The target is a DUF222 domain-containing protein, or possibly one domain of it: MSTQADHGHELAPRPEQTPDALRAALTVVAPGRLSEMQETKDEAFAKALEWQSLSPVRSWALAWARDIEIARRPDLSARHTRAKNNLEHEDADVAREALRELSAVLDEAMKAVHA

The starting antibody Fv, numbered sequentially along each chain, is: VH: EVQLVESGGGLVQPGGSLRLSCAASGFTLNDGFMNWVRQAPGKGLEWVGEIKIVDSSSTTHYAESVKGRFTISRDDSKNSLYLQMNSLKTEDTAVYYCARENFDYYDPFRGQEYYGPWGQGTTVTVSS VL: DIVMTQTPLSLSVTPGQPASISCKSSQSLVWSSGYSALNWVLQKPGQSPQRLIYEASNRASGVPDRFSGSGSGTDFTLKISRVEAEDVGVYYCMQEKSYPTFGQGTKLEIK

Computed backbone of the complex, before any changes:
């Protein structure tokens, strides 16, 4: 009788949706996007101060959590990359199917992080 | 906040030309499909044409009824699309909508939006 | 062209009663991923069209749960469990497996 831990191919655990946890996860899974994360964070926090609301910060955190969910899961990352490449296909029906696959990947990632 | 606004409709004689605009606000025209769809008075919806946008390139496709007469173009500096209509016929009389087919827009308080908006429409009347 | 056929073309419903609209496509709308590229769109009087259902069965954001879609392949159904006055308008099925095509529309009226 075997009780094996899940051998998921995840590159990192799912982070908490705080700025520090998101940055730490992104450093592992997509370090090339760190400057983008900082720029969008600065924008979200500036809006939060201007609007006197945490809404922009929550939106920012959720968007990065979704992207990190894709990047940390090789199954989702592979699907995303394949679909992005197919957007350039000359056959519009292939490009349409690729857009639907991108939507499916985004939706799966969003469902996983939305809590 | 997220919006498509058509403009440029009007009255034109058969054989004339007209250019419609579709301005996007609240999002950038990026990878995906934009469509022109029309609705003749008292009739259903009819697809007119599409533009597929991938980075800086685009490709277009048209309904047989308008092919060769209508041209879709984009202006990234104005975040806008155009529908150039030439050799207009009375059967082209309709309300013209632009619509975003796909959408990657999130709002954590209202949920993920995967489908783009339709504009409010602009009316084209082709009449003698 | 993928031809979309709706039935009925007109529907008169007492408030609080259910309504059902059928849509058939001339070709399968199933992507290789298993999703069906079928949408339901509502055009209320004097308004532009708005999506209700995508991928046959998913409600768009903000659409009440009394709306439900079902079906796969070529046969699809939109159901409204209890019709309300605000549901008046013309309902279209629309496919996006290829360039979009629409059913003829079903006009829903309150009896």
């Amino acid at each position: 009788m075997s009780t094996q831990a899940d051998h998921g191919h995840e590159l990192a655990p799912r982070p908490e949706q705080t700025p520090d946890a998101l940055r730490a996860a992104l450093t592992v899974v997509a370090p090339g996007r760190l400057s983008e994360m900082q720029e969008t964070k600065d924008e979200a926090f500036a809006k939060a101060l201007e609007w006197q609301s945490l809404s922009p910060v929550r939106s920012w955190a959720l968007a990065w959590a979704r992207d990190i969910e894709i990047a940390r899961r090789p199954d989702l990352s592979a699907r995303h990359t394949r679909a992005k490449n197919n957007l350039e296909h000359e056959d519009a029906d292939v490009a349409r199917e690729a857009l639907r696959e991108l939507s499916a990947v985004l939706d799966e990632a969003m469902k996983a992080v939305h809590a | 906040e997220v919006q498509l606004v058509e403009s440029g409709g009007g009255l034109v004689q058969p054989g004339g030309s007209l250019r419609l605009s579709c301005a996007a606000s609240g999002f950038t025209l990026n990878d995906g499909f934009m469509n022109w769809v029309r609705q003749a008075p008292g009739k259903g919806l009819e697809w007119v044409g599409e533009i597929k946008i991938v980075d800086s390139s685009s490709t277009t496709h048209y309904a047989e009824s308008v092919k060769g007469r209508f041209t879709i173009s984009r202006d990234d500096s104005k975040n806008s699309l155009y529908l150039q209509m030439n050799s207009l016929k009375t059967e082209d009389t309709a309300v013209y909508y632009c619509a975003r087919e796909n959408f990657d827009y999130y709002d954590p308080f209202r949920g993920q939006e995967y489908y783009g908006p339709w504009g409010q429409g602009t009316t084209v009347t082709v009449s003698s | 062209d993928i031809v979309m056929t709706q039935t009925p073309l007109s529907l008169s419903v007492t408030p609080g009663q259910p309504a059902s609209i059928s849509c058939k496509s001339s070709q399968s709308l199933v992507w290789s991923s298993g999703y069906s590229a079928l949408n339901w769109v509502l055009q209320k009087p004097g308004q532009s069209p708005q999506r209700l259902i995508y991928e046959a069965s998913n409600r768009a954001s903000g659409v009440p749960d009394r709306f439900s879609g079902s079906g796969s392949g070529t046969d699809f159904t939109l159901k409204i469990s209890r019709v309300e006055a605000e549901d008046v308008g013309v309902y279209y099925c629309m496919q996006e497996k290829s360039y979009p095509t629409f059913g003829q529309g079903t006009k829903l009226e309150i009896k």

All structures and effects of substitutions described here are computed predictions, not measurements.

The first variant carries VH Tyr114Asn, at a CDR-H3 tyrosine that only grazes target Ser103. It is predicted to bind worse than the starting design, which remains the current lead. The asparagine finds no stable partner, although VH Phe103 gains packing against target Leu99. The contacts do not readily explain the loss; the tyrosine may help support the loop.

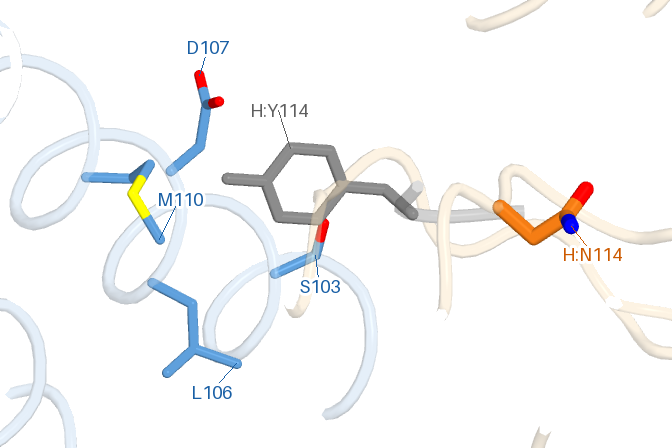
VH Tyr114Asn is shown with the old side chain in gray, the new one in orange, and target Ser103, Leu106, Asp107 and Met110 in blue. Each close-up shows one of several predicted models, with close polar atoms joined by dashes; the text follows the consensus of the predictions, so the two can differ.

VL Trp31Lys replaces a CDR-L1 tryptophan that lies against target Glu97 and Arg100. The predicted result is a large loss in affinity relative to the current lead. The variant cannot be placed reliably on the target. A broad indole ring plausibly covers these long side chains in a way that flexible lysine cannot, and Arg100 may repel the added charge.

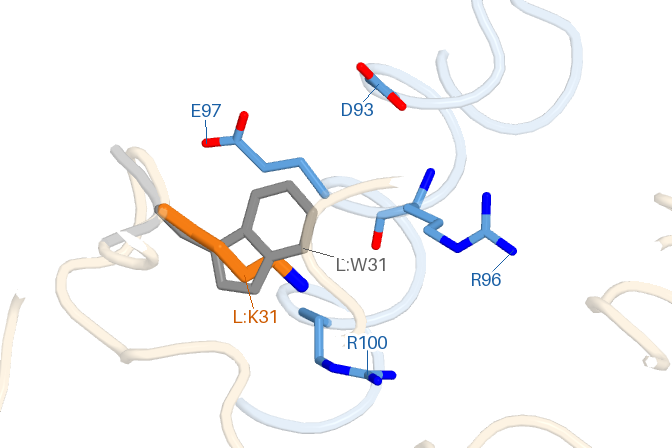
VL Trp31Lys is overlaid on the earlier design's pose, beside target Asp93, Arg96, Glu97 and Arg100.

In CDR-H2, VH Lys52Leu removes a lysine that hydrogen bonds to the backbone of target Leu87 and His89. This variant is predicted to be a weaker binder than the current lead. Its binding geometry is uncertain, but leucine has no side-chain donor and presumably cannot satisfy the carbonyls exposed where the target helix gives way to a loop.

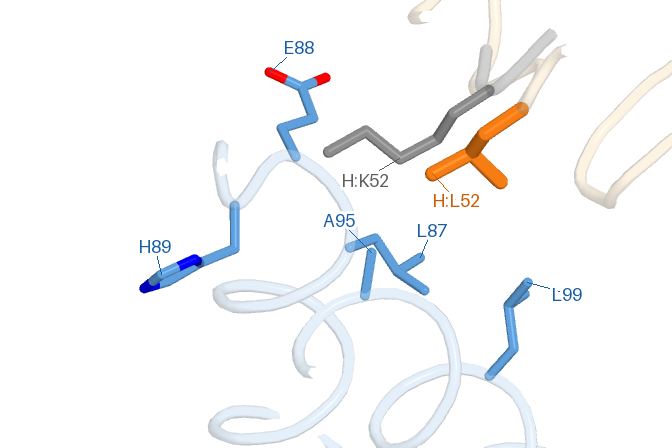
VH Lys52Leu is shown with target Leu87, Glu88, His89, Ala95 and Leu99.

VH Asp31Ile changes a CDR-H1 aspartate that forms a salt bridge with target Lys84 and rests against Leu87. With this substitution, predicted binding improves, and the variant becomes the current lead. The pose shifts, and the isoleucine meets target Leu87 and Leu99. VH Phe103 gains packing with target Leu99 and Leu102, the VH Asn102 backbone hydrogen bonds to target Arg100, and VH Asp55 no longer sits close to the like charge of target Glu88. Better coverage of the leucines and reduced repulsion appear to outweigh the lost salt bridge.

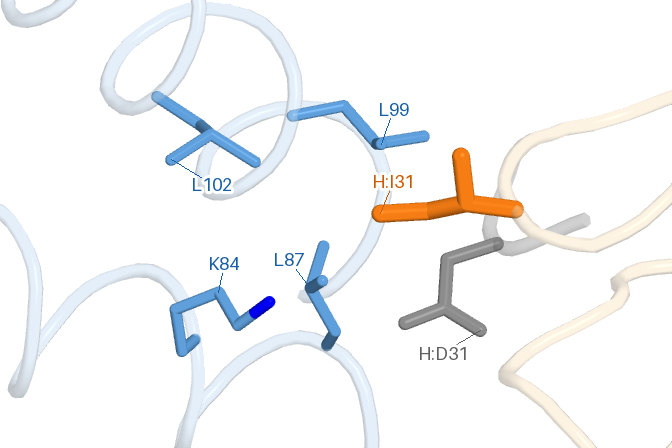
VH Asp31Ile is shown with target Lys84, Leu87, Leu99 and Leu102.

On this new background, VH Phe33Asp replaces a CDR-H1 ring seated against target Ala92, Ala95 and Arg96. The variant is expected to bind far worse than the current lead. No dependable pose emerges. The small alanines likely leave a nonpolar hollow fitted to the phenyl ring, and a possible charge pair with Arg96 seems a poor substitute for that fit.

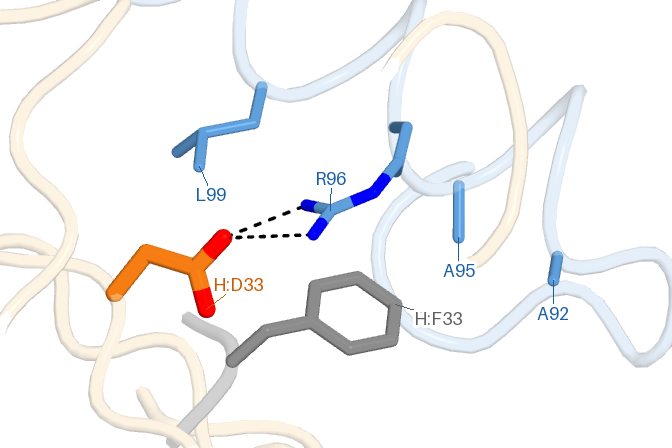
VH Phe33Asp is shown with target Ala92, Ala95, Arg96 and Leu99.

VH Asn102Trp alters the CDR-H3 residue whose backbone bonds to target Arg100. This makes no real difference to predicted affinity, and the current lead is kept. The tryptophan makes no persistent contact, and VH Tyr106 leaves target Met110. Meanwhile, VH Tyr105 gains hydrogen bonds to target Arg66 and His80 and packing against Leu102, so gains and losses may cancel.

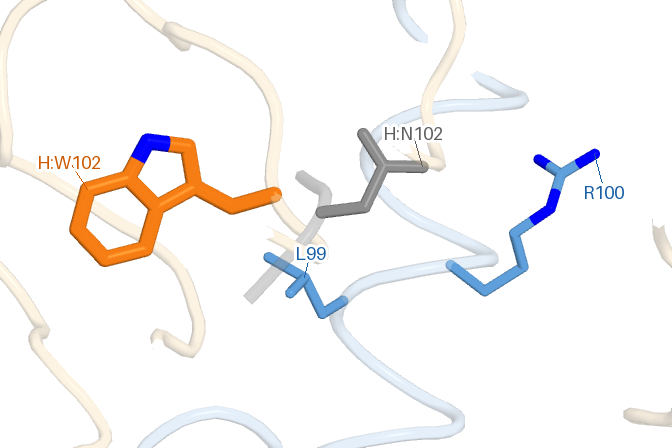
VH Asn102Trp is shown with target Leu99 and Arg100.

Further along CDR-H3, VH Phe109Lys replaces a ring in marginal contact with target Ala63. The variant is expected to be a weaker binder than the current lead. The lysine does not settle on the target, and the bond from VH Asn102 to target Arg100 disappears. So faint an original contact explains little, and the effect may arise through loop shape.

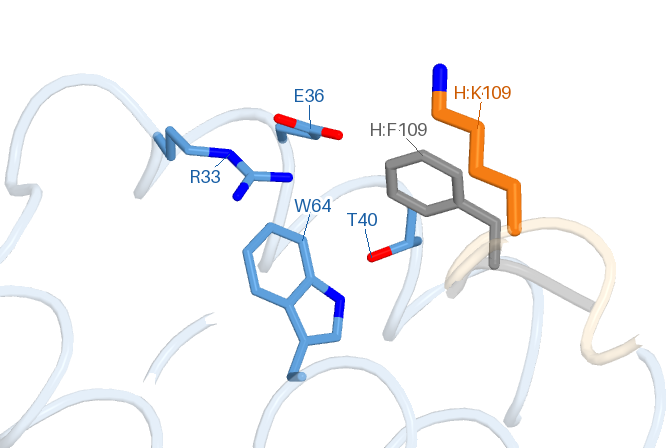
VH Phe109Lys is shown with target Arg33, Glu36, Thr40 and Trp64.

VH Phe33Arg returns to the ring that covers target Ala92, Ala95 and Arg96. When it is introduced into the current lead, modelled binding is greatly weakened. The complex has no well-defined arrangement. Like aspartate, arginine probably forfeits the close nonpolar fit, and it would also bring a positive charge near target Arg96.

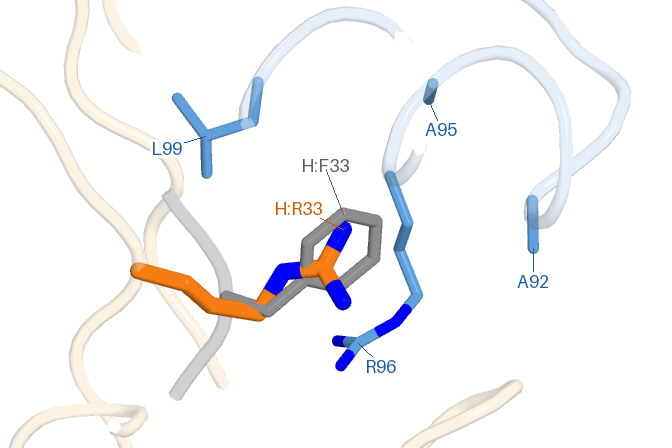
VH Phe33Arg is shown with target Ala92, Ala95, Arg96 and Leu99.

VH Phe33Trp exchanges the same ring, on target Ala92, Ala95 and Arg96, for a larger aromatic. This variant is predicted to bind much worse than the current lead. Its contacts cannot be assigned with confidence. Aromatic character alone seems insufficient, which suggests that the site selects for the size and shape of phenylalanine.

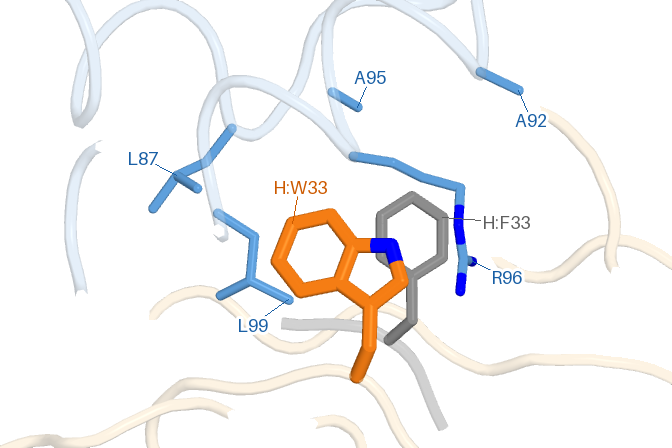
VH Phe33Trp is shown with target Leu87, Ala92, Ala95, Arg96 and Leu99.

In CDR-L1, VL Ser32Gly removes a serine that hydrogen bonds to target Glu97 through both backbone and side chain. The predicted effect is a loss in affinity against the current lead. Glycine keeps only the backbone bond, and VH Asn102 loses its bond to target Arg100. The missing hydroxyl is the simplest explanation, perhaps compounded by a more flexible loop.

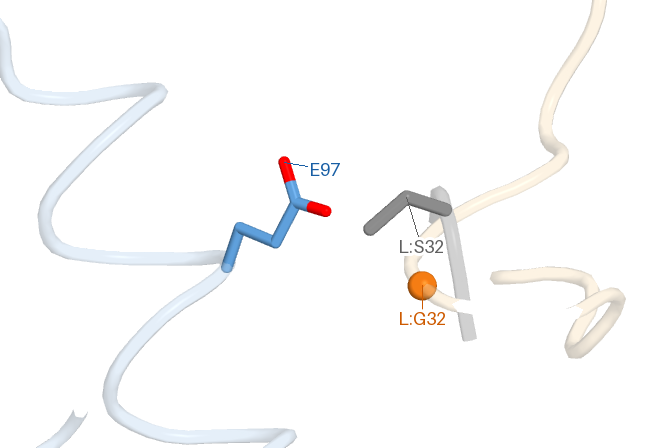
VL Ser32Gly is shown with target Glu97.

VH Gly32Glu adds a side chain at a CDR-H1 glycine that just brushes target Leu99. The variant is computed to be a far weaker binder than the current lead. No reliable placement is found. Glutamate may crowd a charge against the leucine surface, or the loop may need a backbone conformation that favors glycine.

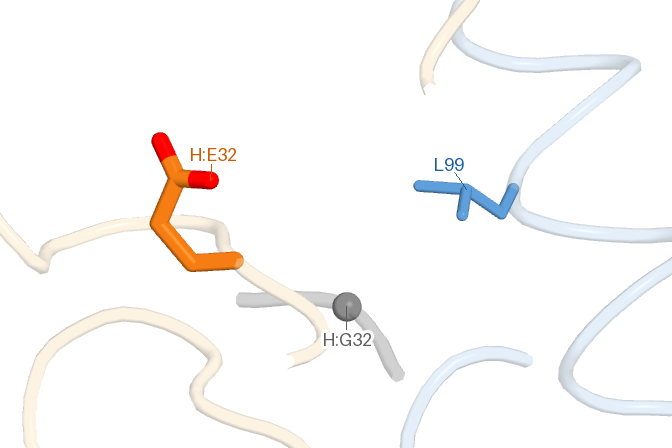
VH Gly32Glu is shown with target Leu99.

VL Ser98Arg changes a CDR-L3 serine that hydrogen bonds to target Asp93 and, through its backbone, to Arg96. Introduced into the current lead, it weakens predicted binding. The arginine keeps the backbone bond and lies against target Asp93 in a salt bridge, while VH Lys52 gains contact with target Ala95. However, VH Val54, Asn102 and Phe103 lose their contacts with target Glu88, Arg100 and Leu102, respectively. Accommodating the longer side chain may cost more across VH than the salt bridge returns.

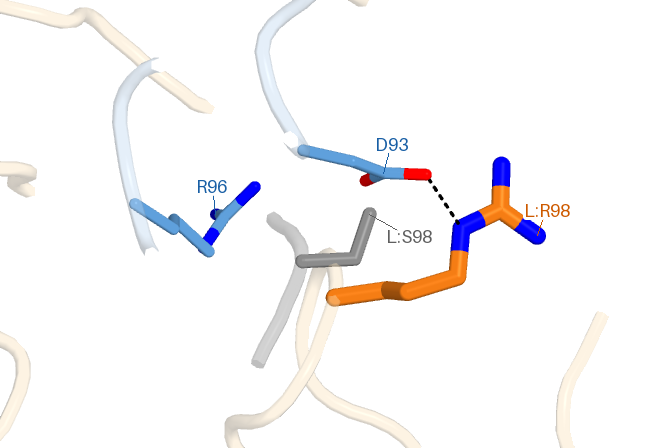
VL Ser98Arg is shown with target Asp93 and Arg96.

VH Pro108Ala replaces a CDR-H3 proline resting on target Ala63. The variant is predicted to bind less well than the current lead. The alanine instead meets target Leu62 and His114, VH Phe109 reaches target Arg58 and Leu62, and VH Asn102 releases target Arg100. Proline's rigidity may hold the loop in a more favorable position than these new contacts provide.

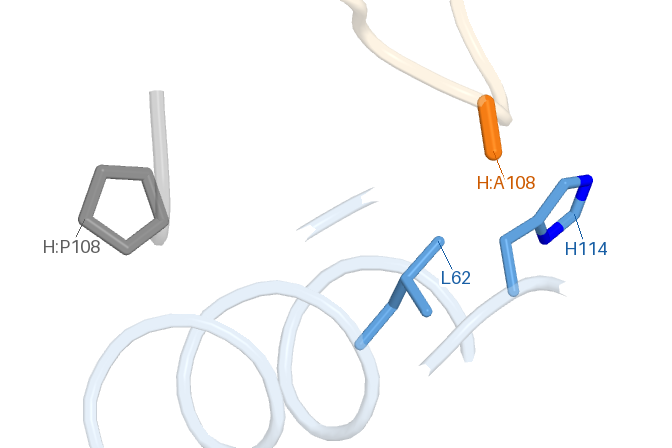
VH Pro108Ala is shown with target Leu62 and His114, with the old binder overlaid on the new pose.

Next to it, VH Asp107Trp replaces an aspartate at the edge of contact with target Arg66. The expected outcome is a loss in affinity relative to the current lead. The tryptophan nestles against target Thr40, Trp60, Ala63 and Trp64, but VH Asn102, Tyr106 and Pro108 give up target Arg100, Met110 and Ala63, respectively. The bulky ring appears to gain its site at the expense of the rest of the loop, despite a new hydrogen bond from VH Tyr105 to target His80.

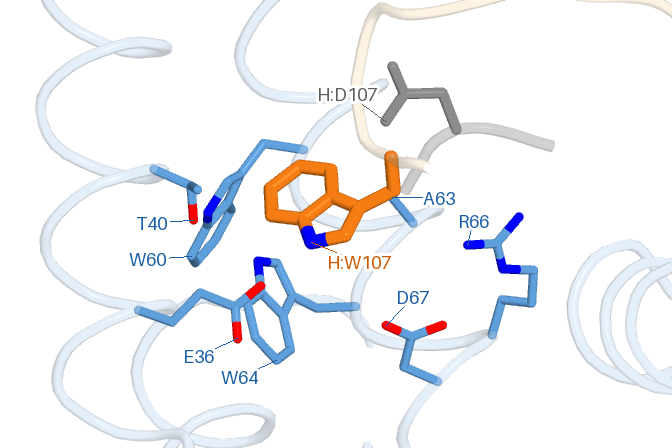
VH Asp107Trp is shown with target Thr40, Trp60, Ala63, Trp64 and Arg66.

VH Lys52Arg exchanges the lysine bonded to the backbone of target Leu87 and His89 for another basic residue. This variant is predicted to be a stronger binder than the current lead and takes its place. Arginine preserves those bonds, although it lies near the like charge of target Arg96. VH Ile31 gains packing with target Lys84 and Leu102, and VH Phe33 with target Leu87. Unlike leucine, arginine can donate to the carbonyls, and it may seat CDR-H1 more closely. The bond from VH Asn102 to target Arg100 is lost here too, so its loss alone is unlikely to explain the earlier declines.

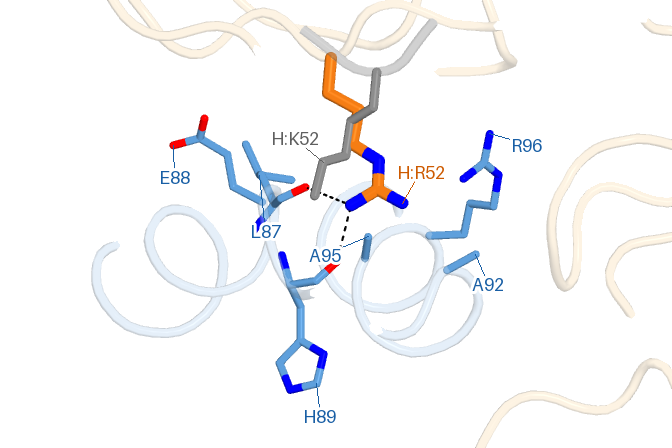
VH Lys52Arg is shown with target Leu87, Glu88, His89, Ala92, Ala95 and Arg96.

VH Phe33Arg is tested again with VH Arg52 present, where the phenylalanine contacts target Leu87, Ala95, Arg96 and Leu99. When it enters the current lead, predicted binding is sharply weakened. Again the pose is unresolved, suggesting that the need for the phenyl ring persists on this background.

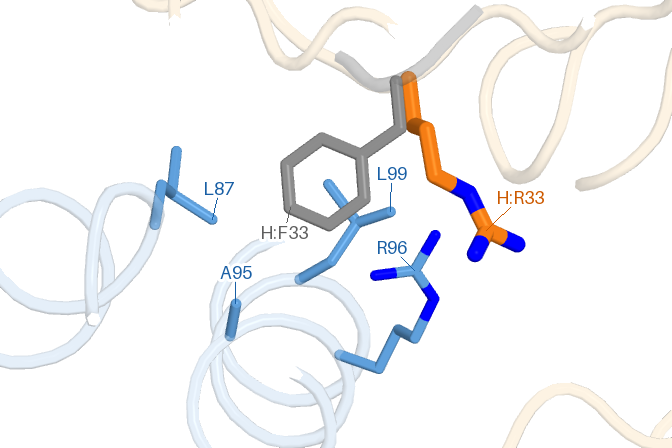
VH Phe33Arg is overlaid on the earlier design's pose, beside target Leu87, Ala95, Arg96 and Leu99.

The best design overall carries VH Asp31Ile and VH Lys52Arg: VH: EVQLVESGGGLVQPGGSLRLSCAASGFTLNIGFMNWVRQAPGKGLEWVGEIRIVDSSSTTHYAESVKGRFTISRDDSKNSLYLQMNSLKTEDTAVYYCARENFDYYDPFRGQEYYGPWGQGTTVTVSS VL: DIVMTQTPLSLSVTPGQPASISCKSSQSLVWSSGYSALNWVLQKPGQSPQRLIYEASNRASGVPDRFSGSGSGTDFTLKISRVEAEDVGVYYCMQEKSYPTFGQGTKLEIK

It is predicted to bind far better than the starting design, with moderate confidence in the modelled interface.

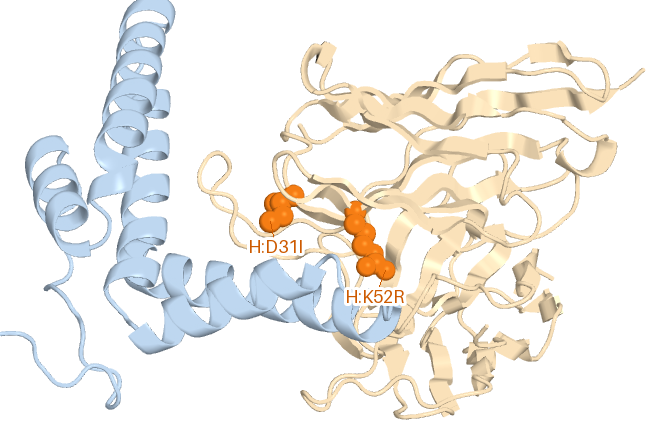
The final complex is shown with the target in pale blue, the binder in pale orange, and the side chains from VH Asp31Ile and Lys52Arg as orange spheres.

The predictions favor a binder that covers the target's helical surface at Leu87, Ala95, Leu99, Leu102 and Leu106 with well-fitted nonpolar side chains. Isoleucine suits VH 31, phenylalanine is preferred at VH 33 over every replacement tried, and glycine is best retained between them. VH Phe103 extends this patch, although it is not itself varied. At the patch's edge, VH 52 favors a long hydrogen-bond donor, arginine above lysine, for the backbone of target Leu87 and His89.

On the polar side, the predictions favor VL Trp31 across target Arg96, Glu97 and Arg100, a hydroxyl at VL 32 for target Glu97, and serine over arginine at VL 98. Modelled but untested salt bridges link VH Glu50 and Glu101 to target Arg96, VH Asp55 to target Lys84, VL Glu55 to target Arg100, and VL Lys97 to target Asp93. The changes to avoid are charge at VH 32, VH 33 or VL 31, a larger ring at VH 33, and long or bulky residues that win a local contact while displacing others. In CDR-H3, the predictions favor keeping VH Asp107, Pro108, Phe109 and Tyr114, even where their direct contacts are slight.